Mutating an antibody Fv against a bacterial thioredoxin family protein

The site on this bacterial thioredoxin family protein poses a mixed chemical problem. Aliphatic side chains on its strands lie beside a loop in which two tryptophans sit among acidic and basic residues. A binder has to cover the nonpolar surfaces while finding partners for the polar groups it removes from water.

The target sequence is: MKITILGPGCARCHETHDLVLEVLAENAIEADVEFVTDRGEIDRAGITATPAVIVDERLMVLGRVPRRGEVEGWLVPGKEIDRWWTRKR

The starting Fv is: VH: QITLKESGPTLVKPTQTLTLTCSFSGFSLSTPGVGVGWIRQPPGKALEWLALIFSSDNKYHTTSLKTRLTISKDTSKNQVVLTMTNMDPVDTATYYCARFGSGDGDDISALDIWGQGTTVTVSS VL: ELVLTQPPSVSAAPGQKVTISCSGSSSVLRYLFVSWYQQLPGTAPKLLIYDNSNRLSGIPDRFSGSKSGTSATLGITGLQTGDEADYYCGTQDVPGEAFVFGGGTELTVL

Predicted starting complex, target first:
């Protein structure tokens, strides 16, 4: 599972990054986590607002800090609550 | 066999509140991840998504109509109810309900089974 | 809010192939799942394709879907007169936490 957090280092971008790391650690989930902070790389990725979170090439949130329940639904097996956030398995 | 059916008034007057019920069988909103949505289509025009409710009780509404729409579910009756306030003749359309996602753990993020639709006319 | 743009109409003869495009107003469509719906005259829509390219069970393999960048495409080969319908693309709009349809494409089989 690959997780990319995109944002130029604003407070909300760090909050989002920290929340993702917390959920992974609390549930003992291994993932390849990347935090993309370079504006040029963010623009080339086609991301139009930050923070953004991509899980296995799926956009999960754009331009806001996700709620913990949302992040748990993306990442924690058995906690998928709404089928809007389909991820590749 | 999975089915959904829309019911409610076919004629309402301007300013009245429309209440539509989606009754479904062959799946349950007790199943995690499954939802039911409402879509409308004015005569000769495109589909317009209105609202969705999931088994989680999370609710979503199209931005342009958010203040006029309420969606709710009764899991024990296999029903979803849409309420739309302050009806206007431009709201004349066929209203559909449809399931969002499969009930069997598939990763379908789409409106996979639709009702036949009910036509609502808003006229004085 | 994400807008999906489709050509208003397309046409071709029986046995031919057509494609129907669905262009996103935002590059974020790259990371979204597109679904395709067929609406035969006087009937409710039905799902054809989900997750960009997956056919729903029971849909003939002459219907196909693909997505590249900010554009999705429905392909129909071996056209039949029974394929005359309106076709819609749809996807979830992550920024609005909503669902959105394209404007629809009327397919005429001449």
């Amino acid at each position: 599972m690959k997780i990319t957090i995109l944002g130029p280092g604003c407070a909300r971008c760090h909050e989002t990054h920290d929340l993702v790391l917390e959920v992974l650690a609390e549930n003992a989930i291994e993932a390849d986590v990347e935090f993309v902070t370079d504006r040029g790389e963010i623009d080339r990725a086609g991301i139009t607002a930050t923070p953004a979170v991509i899980v296995d090439e799926r956009l999960m949130v754009l331009g806001r800090v996700p709620r913990r329940g949302e992040v748990e639904g993306w990442l924690v097996p058995g906690k998928e609550i709404d089928r809007w956030w389909t991820r590749k398995r | 066999q999975i089915t959904l059916k829309e019911s409610g008034p076919t004629l309402v007057k301007p300013t009245q509140t429309l209440t539509l019920t989606c009754s479904f069988s062959g799946f349950s909103l007790s199943t995690p991840g499954v939802g039911v949505g409402w879509i409308r289509q004015p005569p000769g025009k495109a589909l317009e998504w209105l609202a969705l409710i999931f088994s989680s009780d999370n609710k979503y509404h199209t931005t342009s109509l958010k203040t006029r729409l309420t969606i709710s579910k009764d899991t024990s009756k296999n029903q979803v109810v849409l309420t739309m306030t302050n009806m206007d003749p431009v709201d004349t359309a066929t209203y559909y309900c449809a399931r969002f996602g499969s009930g069997d753990g598939d990763d379908i993020s789409a409106l996979d089974i639709w009702g036949q639709g009910t036509t609502v006319t808003v006229s004085s | 809010e994400l807008v999906l743009t489709q050509p208003p109409s397309v046409s071709a003869a029986p046995g031919q192939k057509v494609t129907i495009s669905c262009s996103g107003s935002s590059s974020v469509l790259r990371y979204l799942f597109v679904s395709w719906y067929q609406q035969l005259p006087g009937t409710a829509p039905k799902l054809l394709i989900y997750d960009n390219s997956n056919r729903l069970s029971g849909i003939p393999d002459r219907f196909s879907g693909s997505k590249s960048g900010t554009s999705a495409t429905l392909g129909i080969t071996g056209l039949q007169t029974g394929d005359e319908a309106d076709y819609y693309c749809g996807t979830q709009d992550v920024p609005g936490e909503a669902f959105v349809f394209g404007g629809g494409t009327e397919l005429t089989v001449l």

All structures and effects described here are computed, not observed by experiment. Heavy and light chain residues are marked HC and LC, and unmarked residues belong to the target. Numbering runs sequentially along each chain. Each candidate is built on the reference, the best design so far, and compared with it.

In the first reference, the heavy chain meets the loop from I81 to W84. LC Y31 lies against A45, I47, I54, R58 and L59, while LC V28, LC V94 and LC P95 cover the aliphatic strand residues.

Following HC F100V and LC E97V, the first candidate is predicted to bind far less tightly. The smaller residue in CDR-H3 still touches W84, but the valine in CDR-L3 cannot keep the salt bridge to R64, and HC Y60 also leaves W84. Lost aromatic surface, lost charge or both could be responsible.

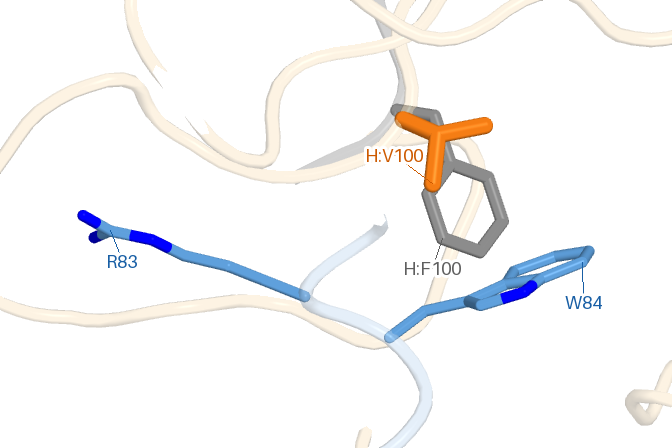
HC F100V is shown near R83 and W84, with the old side chain gray, the new one orange and target residues blue. Here and below, any dashes link polar atoms that lie close in one sampled model; the text follows the consensus of the predictions, so the two can differ.

Should the binder carry HC V34A and HC Y60M, its predicted affinity falls steeply. HC residue 34 only grazes R83 in either form. The CDR-H2 tyrosine, however, hydrogen bonds to D82 and rests on W84, and methionine does neither. That loss seems the likelier cause, although the mutations are not separated.

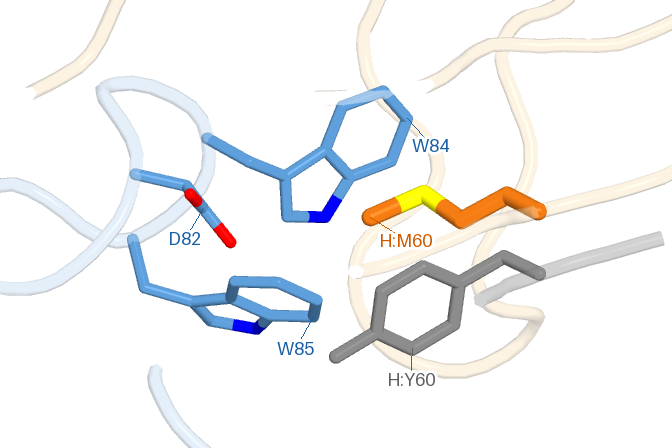
HC Y60M is shown with D82, W84 and W85.

If HC N58I and LC E97H are introduced, the target is expected to find the Fv a far looser partner. The original residues supply a hydrogen bond to D82 and the salt bridge to R64. No reliable structure emerges for this candidate, so its new contacts cannot be described.

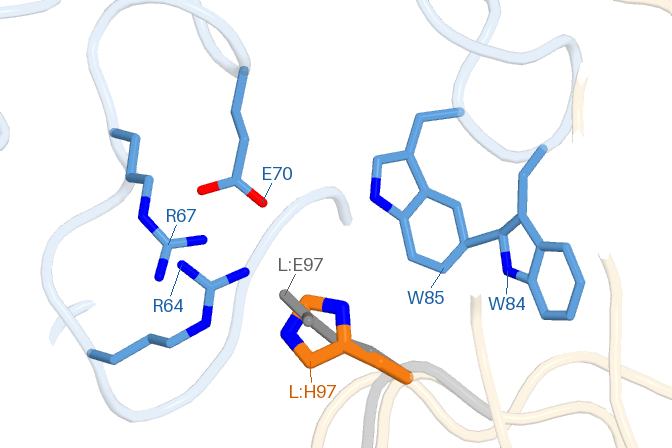
LC E97H is shown with R64, R67, E70, W84 and W85.

The HC S109L candidate is predicted to perform worse than the reference. In CDR-H3, serine hydrogen bonds to the R83 backbone, whereas leucine leans on R83 and T86. A salt bridge also appears between LC D51 and R58, but these gains apparently fail to offset the cost of fitting a bulkier residue against the loop.

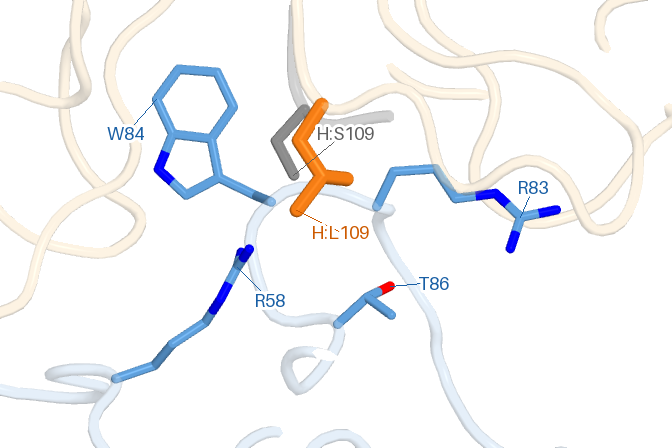
HC S109L is shown with R58, R83, W84 and T86.

With HC G33W and HC S109W, modelled binding is much weaker. In the reference, the CDR-H1 glycine pairs its backbone with those of I81 and R83, and the serine also bonds to R83. Two indoles may crowd this close approach, but the candidate's placement is too uncertain to tell.

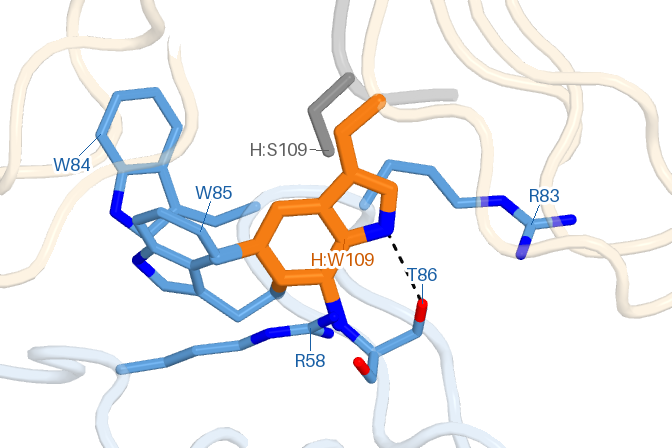
HC S109W is shown with R58 and residues R83 to T86.

When the binder carries HC F54Y and HC Y60H, computed affinity drops sharply. Both original CDR-H2 rings engage D82 and W84. The replacements are also aromatic but differ in size and polarity, and without a dependable model of the complex the cause remains open.

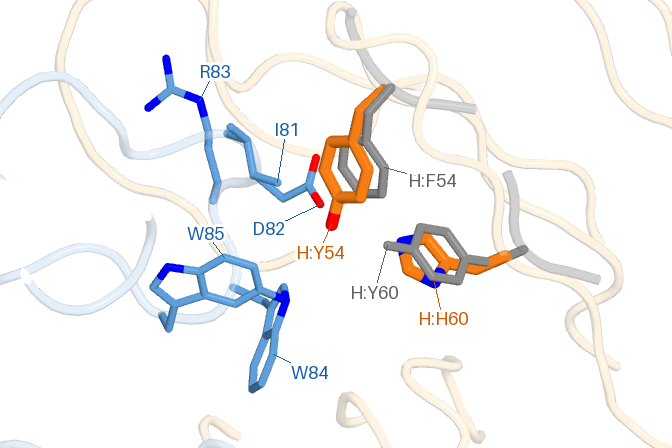
HC F54Y and HC Y60H are shown with residues I81 to W85.

HC G33W alone makes the Fv a far looser predicted partner. Tryptophan lies along E80, I81 and D82, with hydrogen bonds to E80 and R83. Yet the glycine's backbone pairing is disrupted, and the bonds from HC S109 to R83 and LC Q92 to W84 disappear. The added surface seems a poor exchange for the original fit.

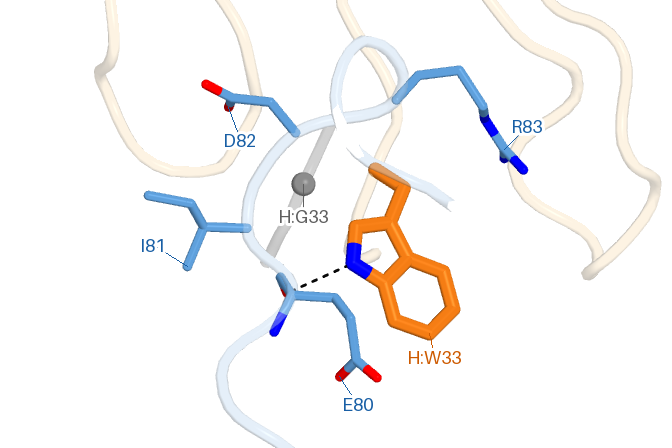
HC G33W is shown with E80, I81, D82 and R83.

Against the target, HC S109A is predicted to perform better than the reference. Alanine gives up the bond to R83 and settles against W84 and W85. On the strand, LC P95 gains L59 while LC V94 loses L59 and V61. Given the leucine result, HC position 109 appears to suit a nonpolar group provided it is small. This candidate becomes the reference.

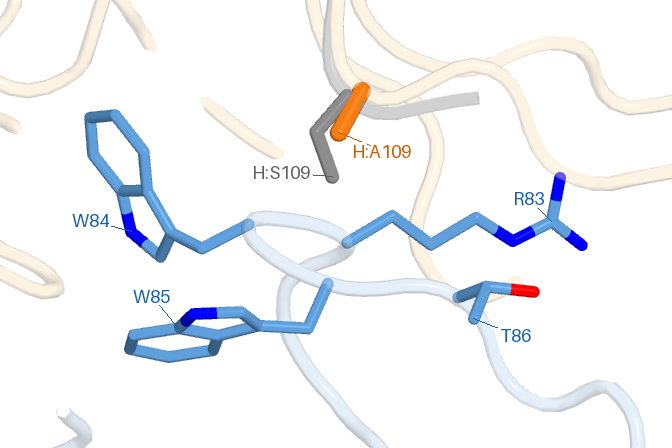
HC S109A is shown with R83, W84, W85 and T86.

Following HC L52T, the binder is expected to hold the target far less tightly. The CDR-H2 leucine rests on W84, which the shorter, more polar threonine scarcely reaches. Although LC F99 now meets W84, HC P32 loses its bond to R83 and HC D107 its salt bridge to R87, suggesting a disturbance along the loop.

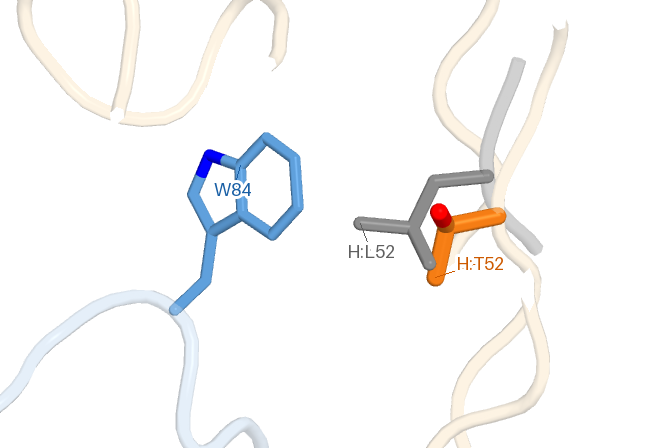
HC L52T is shown with W84.

Should the binder carry HC F54W, its predicted affinity falls. Tryptophan touches D82, R83 and W84 just as phenylalanine does, but HC G33 loses its backbone pairing with R83 and LC Q92 leaves W85. The larger ring may shift the loop without finding a new partner.

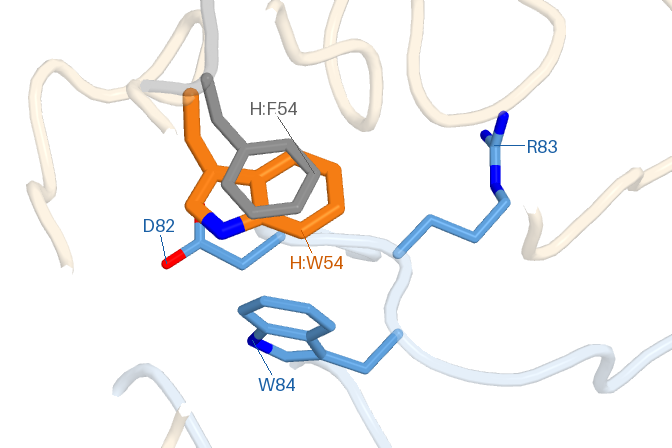
HC F54W is shown with D82, R83 and W84.

If HC D107Y is introduced, the Fv is modelled as a looser partner. This CDR-H3 aspartate forms salt bridges with R83 and R87. Tyrosine touches both arginines as well as E80 and T86, but it is neutral, and wider contact apparently cannot replace complementary charge.

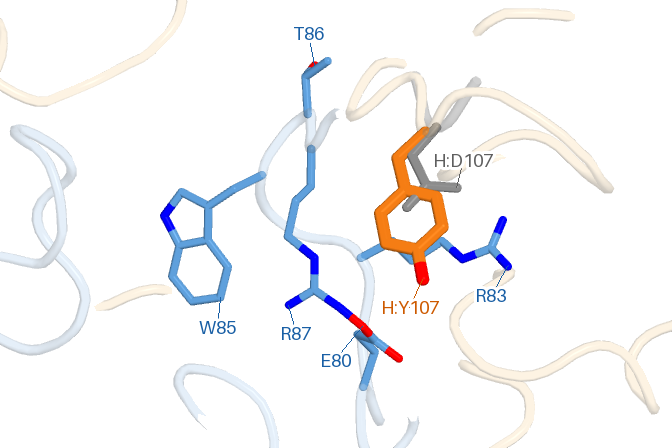
HC D107Y is shown with E80, R83, W85, T86 and R87.

The candidate with LC R30N and LC Q92R performs worse than the reference in prediction. The first mutation removes only glancing contact with R44 and A45. The second, in CDR-L3, keeps contact with W84 but loses both the hydrogen bond to its backbone and the contact with W85. The latter losses look more substantial, though neither mutation is tested alone.

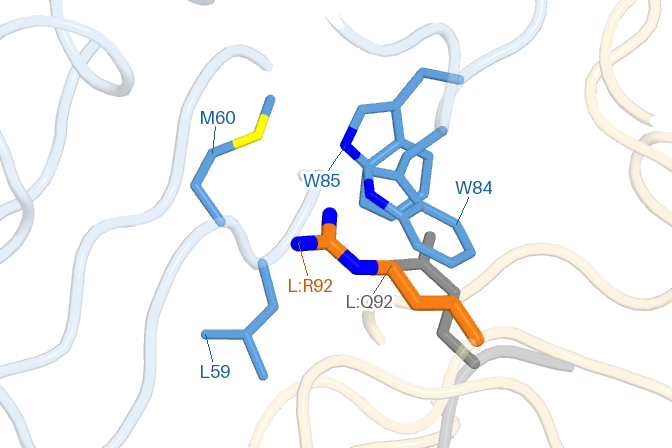
LC Q92R is shown with L59, M60, W84 and W85.

Following LC L32I, predicted binding is weaker. Both isomers merely brush L59 from CDR-L1, so the local contacts do not explain the result. The salt bridge from HC D107 to R87 is lost, possibly through an indirect effect.

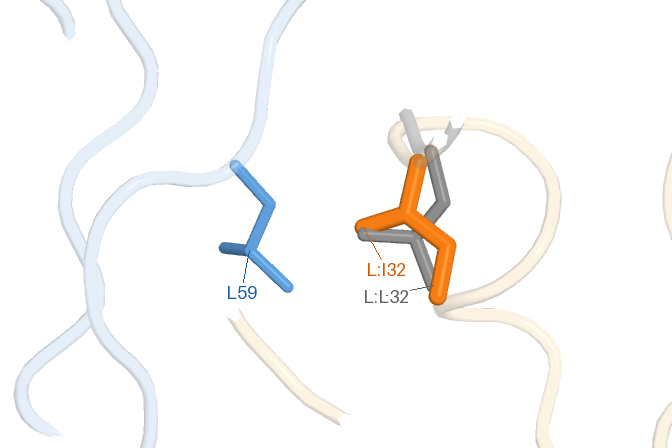
LC L32I is shown with L59.

When the binder carries LC P95Q, its computed affinity rises. The CDR-L3 proline touches L59, M60 and L62, and glutamine keeps only L62. Elsewhere, HC G105 gains a backbone hydrogen bond to R89, HC Y60 closes on D82 and LC L32 on L59, while other contacts lapse, including the pairing of HC G33 with R83. Removing the rigid proline may let the Fv settle differently. The mutation joins HC S109A in the reference.

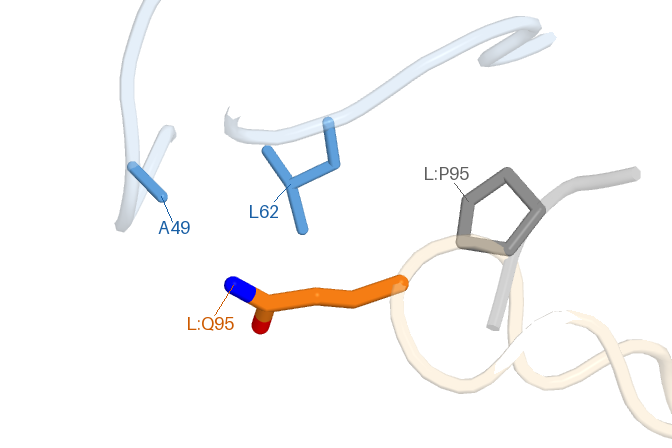
LC P95Q is shown with A49 and L62, the old binder overlaid on the new pose.

If LC L32R is introduced, the target is expected to find the Fv a much looser partner. Leucine, now resting on L59, gives way to an arginine that hydrogen bonds to the L59 backbone. LC V94 loses L59 too, and the bond from HC G105 to R89 disappears. A long, charged side chain probably suits this nonpolar patch poorly.

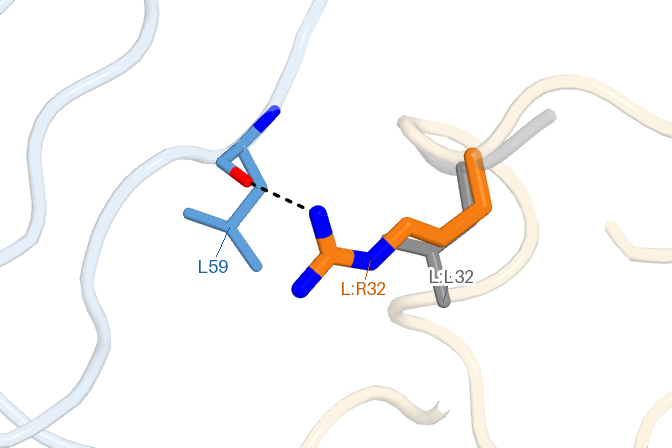
LC L32R is shown with L59.

The LC S26M candidate is predicted to perform far worse than the reference. This CDR-L1 serine lies at the margin of the site near T48, and methionine only skims T48 and L62. The contacts do not account for so large an effect.

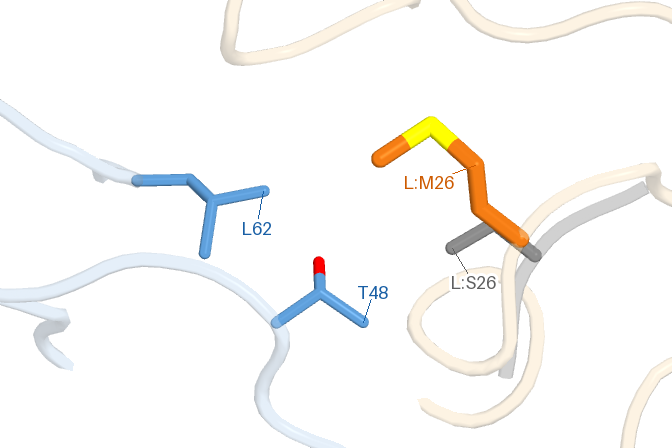
LC S26M is shown with T48 and L62.

Following LC N54V and LC V94I, the binder is predicted to bind far less tightly. The CDR-L2 mutation removes a faint contact with K88, while the CDR-L3 isoleucine adds M60 to valine's contacts with L59 and V61. HC S102 gains a bond to R83, and HC Y60 loses its packing against D82. These modest changes identify no clear cause.

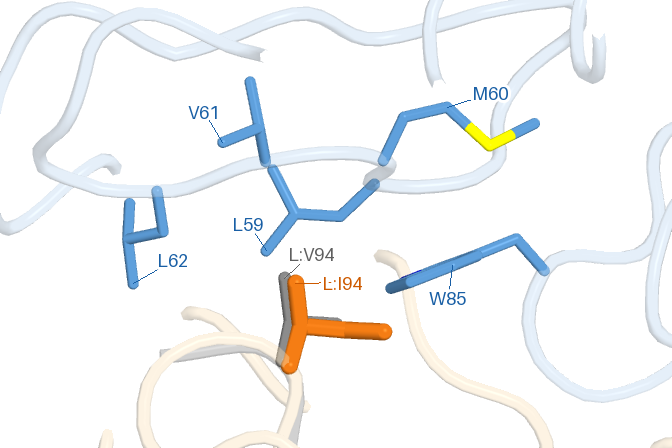
LC V94I is shown with residues L59 to L62 and W85.

Should the binder carry HC F54W and LC F33D, its predicted affinity rises, and both mutations are kept. The tryptophan retains D82, R83 and W84, although HC L52 leaves W84. In CDR-L1, phenylalanine simply lies against R58, whereas aspartate forms a salt bridge with it and hydrogen bonds to the side chain and backbone of T86. Since HC F54W alone is unfavorable in an earlier reference, the aspartate plausibly drives the gain, but it is never tested separately.

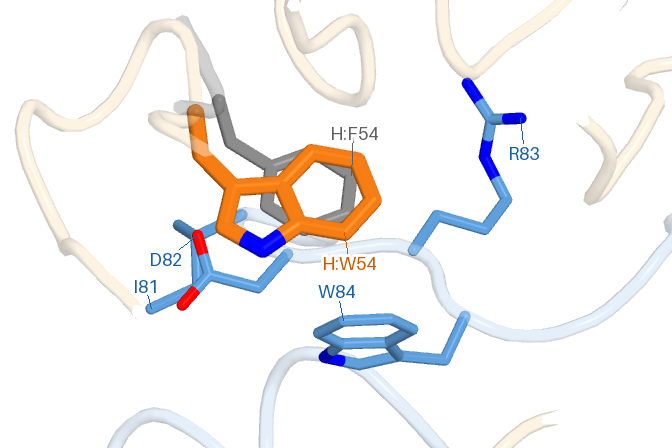
HC F54W is shown with I81, D82, R83 and W84.

The best design thus carries HC F54W, HC S109A, LC F33D and LC P95Q. Its interface is modelled with confidence, and it is predicted to bind far better than the starting Fv.

Its sequence is: VH: QITLKESGPTLVKPTQTLTLTCSFSGFSLSTPGVGVGWIRQPPGKALEWLALIWSSDNKYHTTSLKTRLTISKDTSKNQVVLTMTNMDPVDTATYYCARFGSGDGDDIAALDIWGQGTTVTVSS VL: ELVLTQPPSVSAAPGQKVTISCSGSSSVLRYLDVSWYQQLPGTAPKLLIYDNSNRLSGIPDRFSGSKSGTSATLGITGLQTGDEADYYCGTQDVQGEAFVFGGGTELTVL

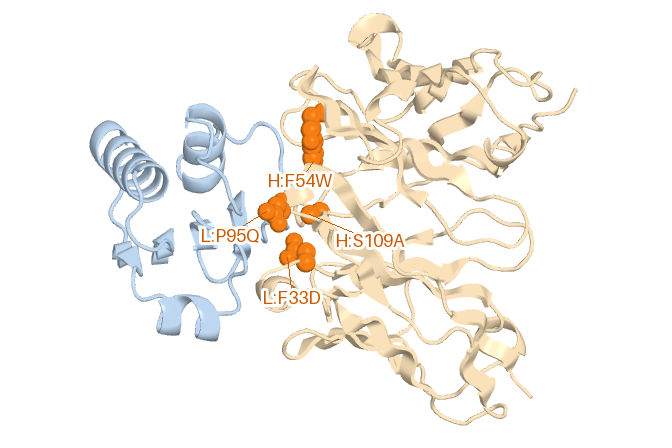
The final complex is shown with the target pale blue, the binder pale orange and the mutated side chains as orange spheres.

The predictions favor a binder that surrounds W84 with aromatic residues at HC positions 54, 60 and 100, and offers D82 hydrogen bonds from HC S56, HC N58 and HC Y60. Close to this loop they prefer small residues, glycine at HC position 33 and alanine at HC position 109. The target's arginines are best met by carboxylates, with HC D107 facing R83, R87 and R89, LC D33 and LC D51 facing R58, and LC E97 facing R64. The aliphatic strand residues stay covered by LC V28, LC Y31 and LC V94, with glutamine preferred to proline at LC position 95. The predictions argue against crowding the loop, removing paired charges, or replacing HC L52 and LC L32 with the residues tried, and they suggest that touching more of the target is not in itself an improvement.